# Shaping an antibody against an M67 metallopeptidase

An arginine in a loop of the target, an M67 family metallopeptidase from a Planctomycetota bacterium, meets both chains of the starting antibody Fv. All complexes here are modeled, and all binding outcomes are predictions, not measurements.

Target: MLEVARSIYEEMVAHAERAYPDECCGVMVGRLLGETNRVERIFEAANVAEVRRRDRFEMDPGGILVADGWARANGMDVVGFYHSHPDHPPVPSATDNERARPGFHDGYSFLILSIQKGKHAGGRSWTLSGDRLADEPLQIVAGR

Starting binder: VH: EVQLVESGGGLVQPGGSLRLSCAASGFALRLYPIHWVRQAPGKGLEWVASIFTLRGKTYYADSVKGRFTISADTSKNTAYLQMNSLRAEDTAVYYCAREDYYSGFDYWGQGTLVTVSS VL: DIQMTQSPSSLSASVGDRVTITCRASQSINNHLAWYQQKPGKAPKLLIYSADDLQSGVPSRFSGSRSGTDFTLTISSLQPEDFATYYCQQYKSKLLTFGQGTKVEIK

Predicted structure:
Amino acid sequence: MLEVARSIYEEMVAHAERAYPDECCGVMVGRLLGETNRVERIFEAANVAEVRRRDRFEMDPGGILVADGWARANGMDVVGFYHSHPDHPPVPSATDNERARPGFHDGYSFLILSIQKGKHAGGRSWTLSGDRLADEPLQIVAGR
Amino acid sequence: EVQLVESGGGLVQPGGSLRLSCAASGFALRLYPIHWVRQAPGKGLEWVASIFTLRGKTYYADSVKGRFTISADTSKNTAYLQMNSLRAEDTAVYYCAREDYYSGFDYWGQGTLVTVSS
Amino acid sequence: DIQMTQSPSSLSASVGDRVTITCRASQSINNHLAWYQQKPGKAPKLLIYSADDLQSGVPSRFSGSRSGTDFTLTISSLQPEDFATYYCQQYKSKLLTFGQGTKVEIK
Repeated sequence: MLEVARSIYEEMVAHAERAYPDECCGVMVGRLLGETNRVERIFEAANVAEVRRRDRFEMDPGGILVADGWARANGMDVVGFYHSHPDHPPVPSATDNERARPGFHDGYSFLILSIQKGKHAGGRSWTLSGDRLADEPLQIVAGR
Repeated sequence: EVQLVESGGGLVQPGGSLRLSCAASGFALRLYPIHWVRQAPGKGLEWVASIFTLRGKTYYADSVKGRFTISADTSKNTAYLQMNSLRAEDTAVYYCAREDYYSGFDYWGQGTLVTVSS
Repeated sequence: DIQMTQSPSSLSASVGDRVTITCRASQSINNHLAWYQQKPGKAPKLLIYSADDLQSGVPSRFSGSRSGTDFTLTISSLQPEDFATYYCQQYKSKLLTFGQGTKVEIK
């Protein structure tokens, strides 16, 4: 399950809306609480697909290094990643499923934000089950 | 620049133990999967073990499962392969390699020779 | 386990020839296939990743292709420095496997 405060969820939505019509991505940092990934902070990251490889979405390793460094300094962990689907539903694309790497991506939450005509149209969280992304509960909590 | 340097190879008797080291420089070991691949004299490449360092998940080939242990010390930027109950069939050059996200093994060390012989 | 069946086991060709090496996966691996070149006494070198993406610094005469579970490495015009053994490798699974290798000999 992914748990995120509304204010943090709105930060990710704002990033996704600013990036529209392009895909955005970032890193979610927080706490591993049993089967719950609780987000405490996010880090916006660059999408480097054009620069590094043919993949349409690829997070800059420098962005992950920064988020991991902050997480360790604050007694936390990287708990997942987010990206946006401009004008598409918040479900994994064929590319998203193809890029899922068993072993490497196990245990993370993958939040997908739908941005339709420049506006947030929903969000869903996914986790790797075998070699495919499966739906997991998303809890947007009040406060904080 | 990215570099991997293996060490700890040598001659060991059957049933003995040996620990290989893979010292990484030019990148944060914690962010990349690390793999051990071996090559017996005159033979092909055989995958041995992997560590997905960010969460510490480990995986082993059936031929070494229960005898070998891969680990990492991120404070030293170094991965290890602990080899126990060594057999003559484990004689090989052992390479460590980095997996770059979705791009296979982009950097390899030069290898360290392990000889298991009486 | 995902088996990688590589062919041929060896071949001889002349400088300038087009050389093709094939690798078949026992099940779908999507595009998670790499090709490596290994020269005697050296570590393997990554040539192709994601089935058809050329690694930085690798000459453009090397190319990869995919058709279902069949993968092909092509050297469009063989050069003397291409004498080596070539391996395919799947990285779709957390249990990784290599093909048996193809030794390319230059006449």

Numbering runs sequentially along each chain. Each step mutates the template, the best design so far.

## Step 1

Weaker or stronger: the binder with heavy-chain Leu54 to Met and light-chain Asp52 to Ser?

Result: Stronger, as predicted. In CDR-H2, Leu54 rests on target Tyr108, whereas flexible Met reaches Val78, perhaps a better hydrophobic fit. Light-chain position 52 makes no steady contact either way. Both mutations enter the template, their effects unseparated.

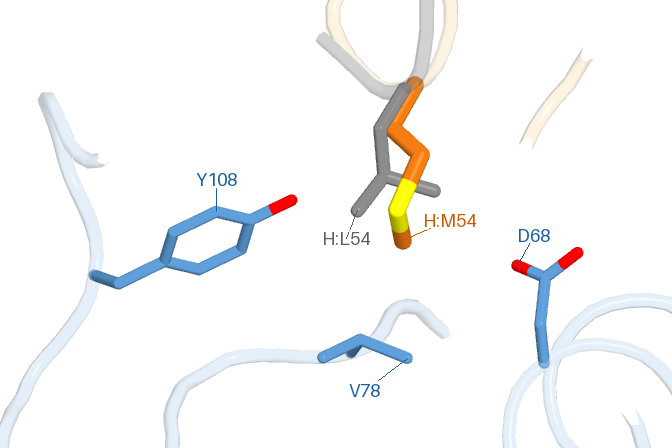
Heavy-chain Leu54 to Met near target Val78 and Tyr108, with the old side chain gray, the new orange and the target blue. Only one of the repeated predictions is pictured each time, with dashes for its possible hydrogen bonds; the description keeps to bonds found in a majority of the models.

## Step 2

Do heavy-chain Arg55 to Tyr and Glu99 to Ile leave affinity intact?

Result: No, predicted affinity drops sharply. Arg55 lies against target Leu32 and Tyr108 and hydrogen-bonds to the Val78 backbone. Glu99, in CDR-H3, forms a salt bridge with target Arg101, impossible for Ile. The variant cannot be placed reliably.

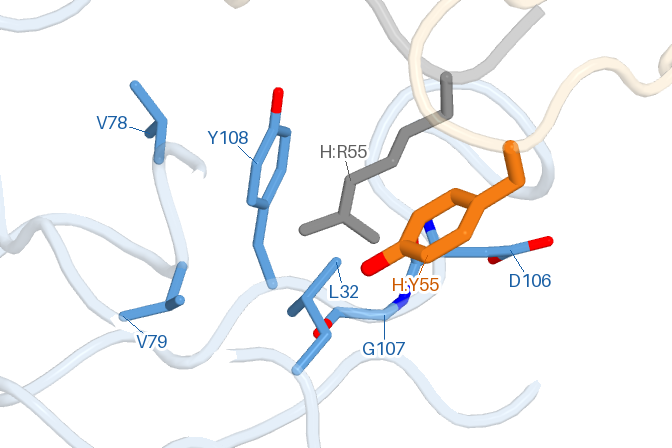
Heavy-chain Arg55 to Tyr near target Leu32, Val78 and Tyr108.

## Step 3

What is your best estimate: do heavy-chain Arg55 to His and light-chain Ser93 to His strengthen, weaken or preserve binding?

Result: They greatly weaken it, by this estimate. His55, probably too short to replace Arg, only grazes target Gly103, Phe104 and Asp106. His93 loses Ser's backbone hydrogen bond to target Arg101, and neighboring light-chain Lys94 loses its salt bridge to Asp106.

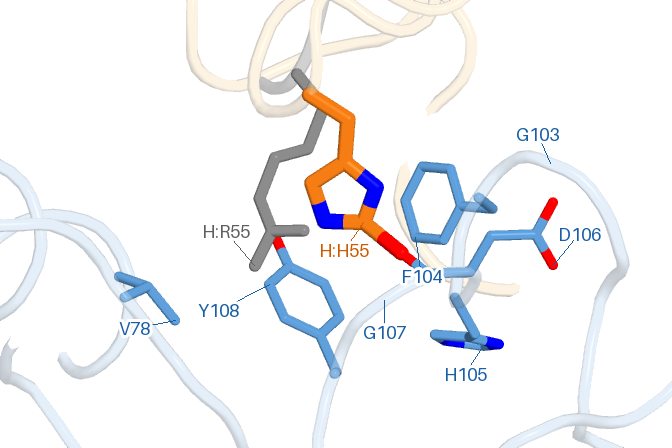
Heavy-chain Arg55 to His near target Gly103, Phe104 and Asp106.

## Step 4

Weaker or stronger: heavy-chain Arg55 to Ile with light-chain Lys92 to Tyr?

Result: Much weaker in the prediction. Ile cannot supply Arg55's side-chain hydrogen bonding, and Tyr cannot keep Lys92's salt bridge to target Asp131. No dependable binding arrangement emerges.

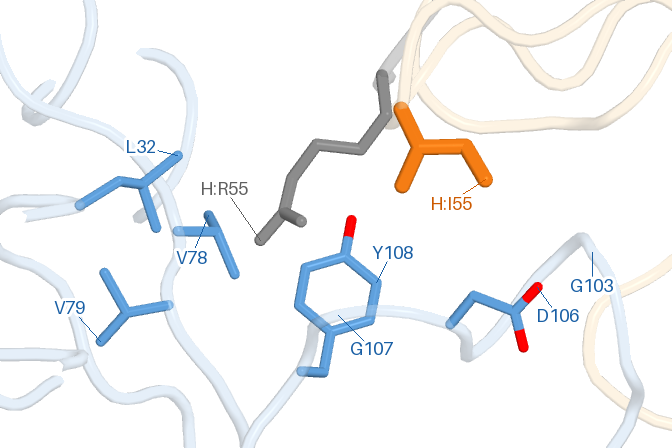
Heavy-chain Arg55 to Ile, laid onto the template's pose, near target Val78 and Tyr108.

## Step 5

Does affinity survive heavy-chain Phe52 to Ala and Arg55 to Ile?

Result: No, predicted affinity plunges. Phe52 covers target Arg101, Gly103 and Phe104, a surface Ala is presumably too small to span. The variant's position is uncertain. Arg55 is implicated again, though it never changes alone.

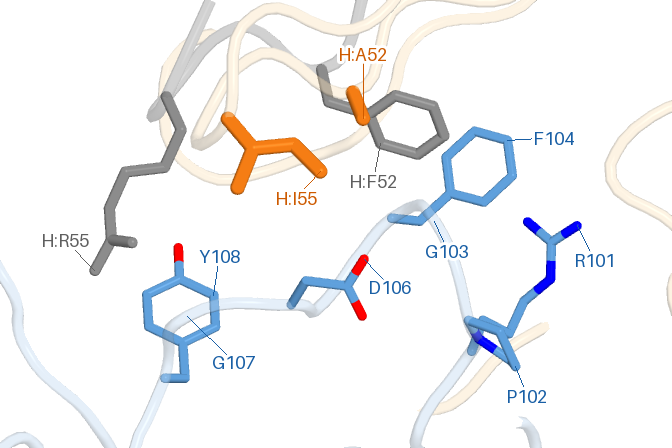
Heavy-chain Phe52 to Ala and Arg55 to Ile near target Phe104 and Tyr108.

## Step 6

Would you expect heavy-chain Arg30 to Tyr and light-chain His32 to Tyr to strengthen, weaken or preserve binding?

Result: They weaken it greatly, by this estimate. Arg30 pairs with target Asp68, while His32 hydrogen-bonds to the backbone of target Glu98 and Ala100. Tyrosines may suit neither polar role, but the modeled complex is too uncertain to tell.

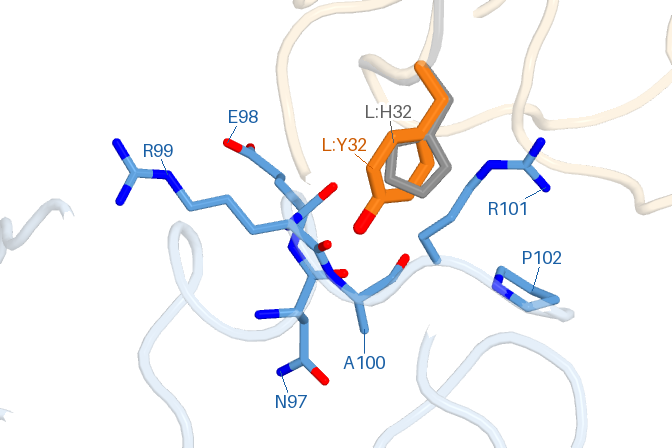
Light-chain His32 to Tyr, laid onto the template's pose, near target Glu98 and Ala100.

## Step 7

Weaker or stronger: heavy-chain Tyr32 to Asp with Met54 to Val?

Result: Weaker, in the model. Asp loses Tyr32's light touch on target Pro61. Val54 leaves target Val78 for Tyr108, where Leu sat, suggesting that Met's reach matters.

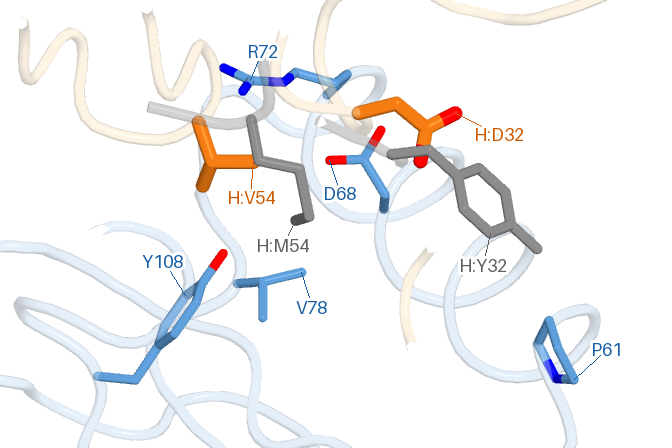
Heavy-chain Tyr32 to Asp and Met54 to Val near target Pro61, Val78 and Tyr108.

## Step 8

Do light-chain Asn31 to Arg and Leu96 to Phe leave affinity intact?

Result: No, predicted affinity drops. Asn31 hydrogen-bonds to target Glu98, which Arg merely brushes despite its complementary charge. Phe96 loses Leu's faint contact with target Arg101, and light-chain Ser93 loses its hydrogen bond there.

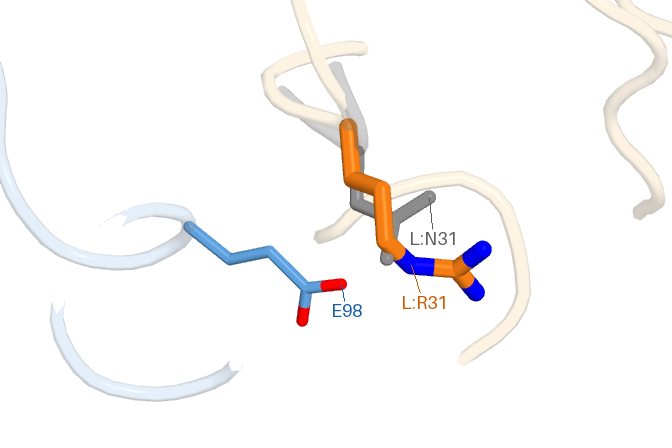
Light-chain Asn31 to Arg beside target Glu98.

## Step 9

Your best estimate for heavy-chain Leu31 to Arg and Tyr59 to Arg: is binding strengthened, weakened or preserved?

Result: Greatly weakened, by this estimate. Leu31 sits on a target helix at Ile64, Leu65 and Asp68, a largely hydrophobic patch that probably disfavors a long, charged side chain. Tyr59 only skims target Gly103 and Asp106. The variant finds no convincing placement.

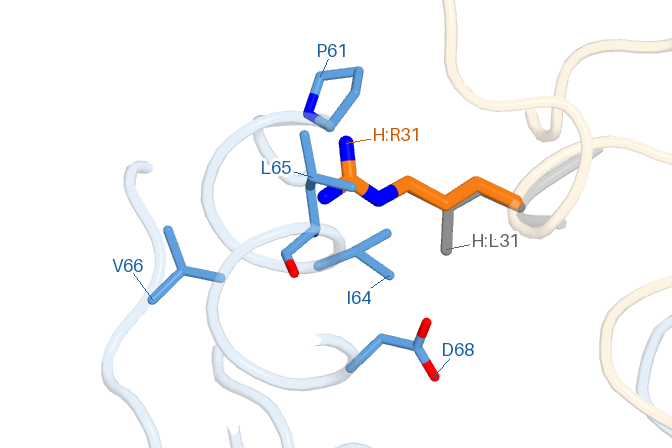
Heavy-chain Leu31 to Arg, laid onto the template's pose, near target Ile64 and Leu65.

## Step 10

Weaker or stronger: heavy-chain Leu31 to Ile with light-chain Lys92 to Leu?

Result: Stronger, the model predicts. Ile31 keeps target Ile64 and Leu65 and trades Asp68 for Pro61, plausibly a better nonpolar match. Heavy-chain Tyr32 also settles onto Pro61. Leu92 still touches target Asp131, so the lost salt bridge appears dispensable. Both mutations join the template.

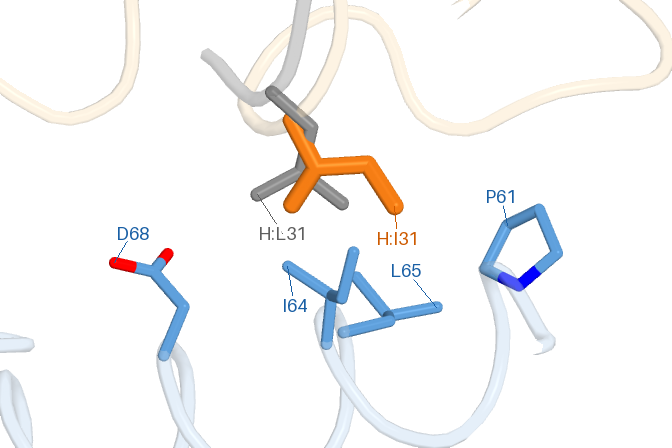
Heavy-chain Leu31 to Ile near target Pro61, Ile64 and Leu65.

## Step 11

Is affinity intact after heavy-chain Ile31 to Phe and Tyr102 to Arg?

Result: No, predicted affinity falls steeply. Phe31, perhaps too bulky, touches target Leu65 and Asp68 but loses Pro61 and Ile64. Arg102 replaces Tyr's packing against target Glu58 and Arg99 with a salt bridge to Glu58, which apparently cannot compensate.

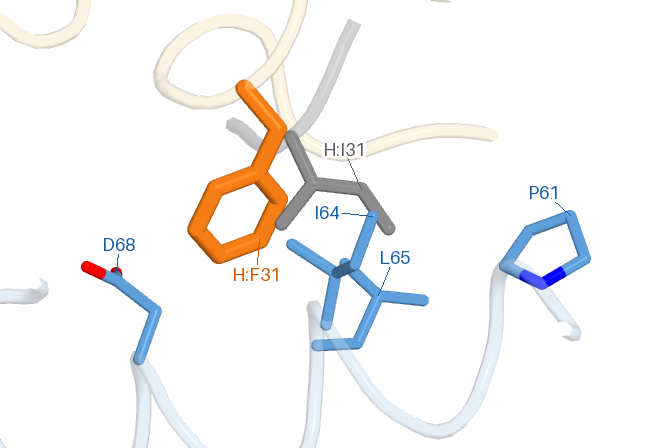
Heavy-chain Ile31 to Phe near target Pro61, Ile64, Leu65 and Asp68.

## Step 12

Would you estimate that heavy-chain Asp100 to Gly and Gly104 to Ile strengthen, weaken or preserve binding?

Result: They strengthen it, by this estimate. Neither original CDR-H3 residue holds a steady contact. Now the Gly100 backbone hydrogen-bonds to target Arg101, and Ile104 grazes it. Glycine's flexibility may help the loop close around that arginine. The template takes both mutations.

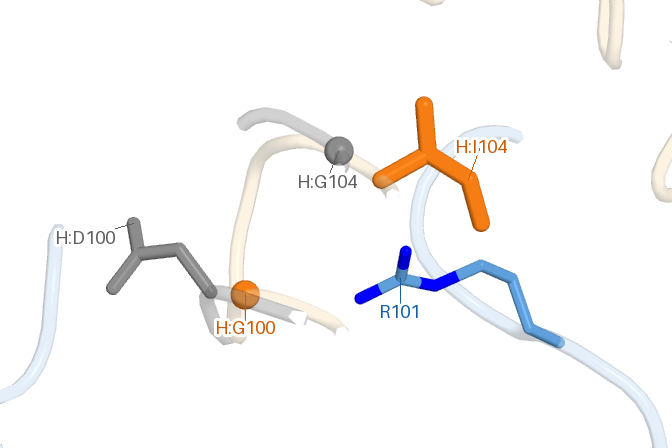
Heavy-chain Asp100 to Gly and Gly104 to Ile beside target Arg101.

## Step 13

Weaker or stronger: heavy-chain Tyr101 to Leu with light-chain His32 to Trp?

Result: Weaker, by prediction. Leu101 touches target Pro61, giving up Tyr's packing on Ile64 and Phe104 and its backbone hydrogen bond to Arg101. Trp32 spreads across more of the target loop and keeps the bond to Glu98, but loses that to Ala100.

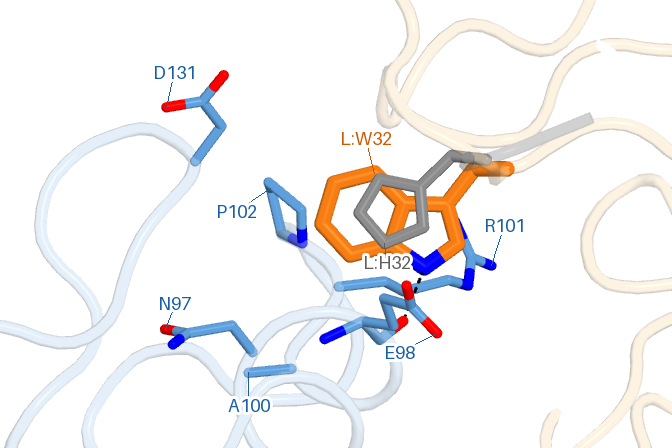
Light-chain His32 to Trp near target Glu98, Ala100 and Arg101.

## Step 14

Do heavy-chain Thr58 to Ile and light-chain His32 to Trp leave affinity intact?

Result: No, predicted affinity drops substantially. Position 58 has no steady contact before or after. Trp32 again loses the bond to target Ala100, which broader packing seemingly cannot replace.

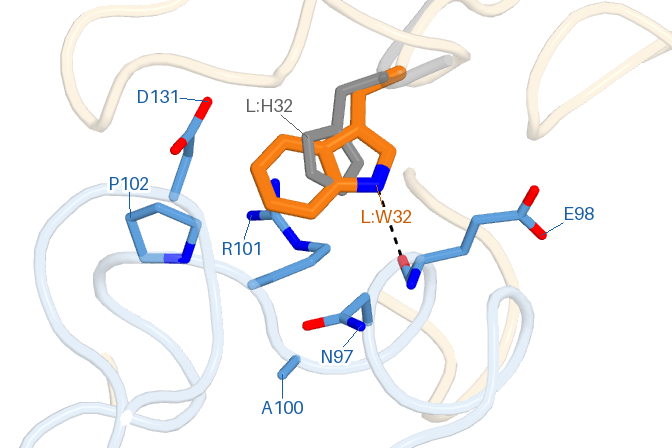
Light-chain His32 to Trp near target Glu98, Ala100 and Pro102.

## Step 15

What would you estimate for light-chain Asn30 to Ser and His32 to Trp: stronger, weaker or preserved binding?

Result: Far weaker, by this estimate. Ser30 loses Asn's slight contact with target Asp131. Trp32 lies along the target from Glu98 to Pro102 but makes neither of His's hydrogen bonds.

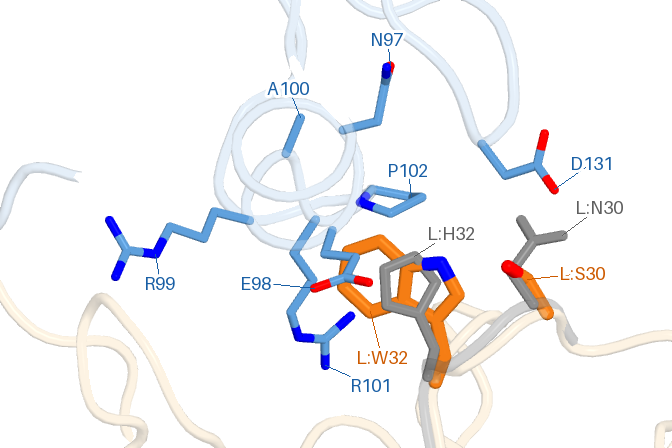
Light-chain Asn30 to Ser and His32 to Trp near target Glu98, Ala100 and Asp131.

## Step 16

Weaker or stronger: heavy-chain Tyr32 to Phe with light-chain His32 to Trp?

Result: Much weaker, as modeled. Phe32 shifts from target Pro61 to Ile64 and Phe104, and heavy-chain Ile31 also leaves Pro61. Trp32 again lacks both hydrogen bonds, and light-chain Asn31 stops packing against target Glu98.

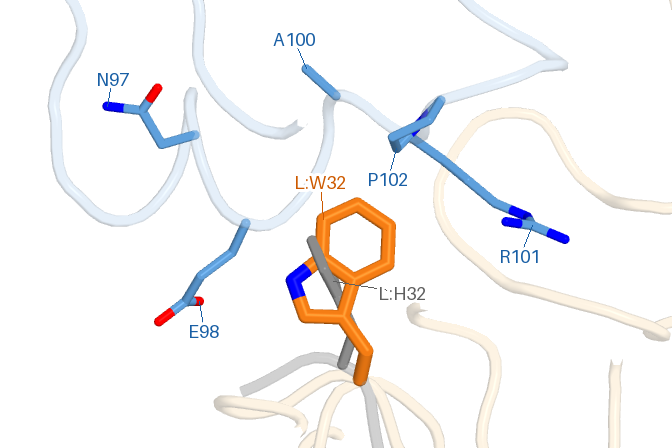
Light-chain His32 to Trp near target Ala100, Arg101 and Pro102.

## Step 17

Does affinity hold with heavy-chain Leu29 to Ile and Tyr32 to Phe?

Result: No, predicted affinity falls heavily. Position 29 has no steady contact either way. Phe32 and heavy-chain Ile31 lose target Pro61, and heavy-chain Arg55 loses its bond to Val78. These conservative mutations may reshape CDR-H1, though contacts alone do not explain how.

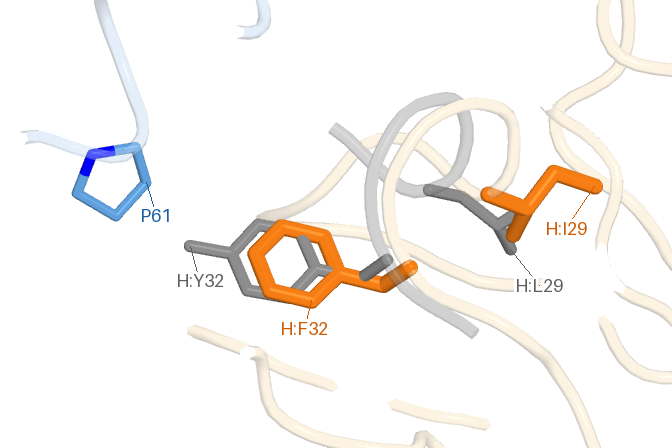
Heavy-chain Leu29 to Ile and Tyr32 to Phe near target Pro61.

## The final design

The best design comes from step 12, with a confidently modeled interface and far stronger predicted binding than the start. It carries heavy-chain Ile31, Met54, Gly100 and Ile104, and light-chain Ser52 and Leu92.

Final binder: VH: EVQLVESGGGLVQPGGSLRLSCAASGFALRIYPIHWVRQAPGKGLEWVASIFTMRGKTYYADSVKGRFTISADTSKNTAYLQMNSLRAEDTAVYYCAREGYYSIFDYWGQGTLVTVSS VL: DIQMTQSPSSLSASVGDRVTITCRASQSINNHLAWYQQKPGKAPKLLIYSASDLQSGVPSRFSGSRSGTDFTLTISSLQPEDFATYYCQQYLSKLLTFGQGTKVEIK

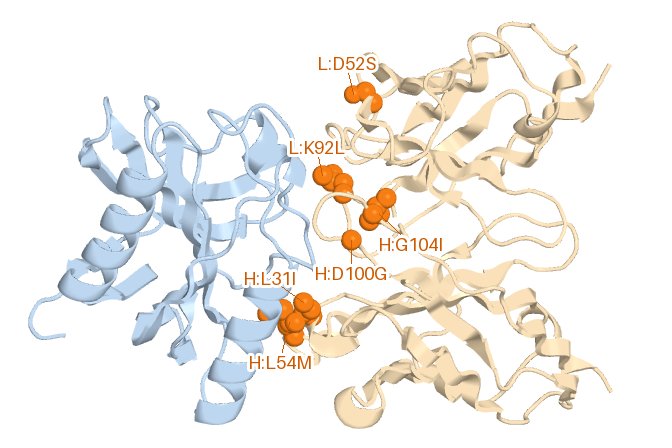
The final complex, with the target pale blue, the binder pale orange and changed side chains as orange spheres.

## What does this target want?

Mutations come in pairs, so individual preferences are inferences. The predictions favor surrounding target Arg101 with an acidic heavy-chain Glu99 and backbone hydrogen bonds from heavy-chain Gly100, Tyr101 and Ser103. Aromatic heavy-chain Phe52 and Tyr101 cover target Phe104.

On the target helix, they favor aliphatic heavy-chain Ile31, with Tyr32 against Pro61 and Arg30 pairing with Asp68. Near target Val78, they favor long heavy-chain side chains: Met54 for packing and Arg55 for backbone hydrogen bonding. Around target Glu98, they favor compact, polar light-chain Asn31 and His32.

They disfavor replacing heavy-chain Arg55 or Tyr32, putting Arg or Phe at heavy-chain position 31, and enlarging light-chain His32. Extra contact area or a new salt bridge does not by itself improve predicted binding.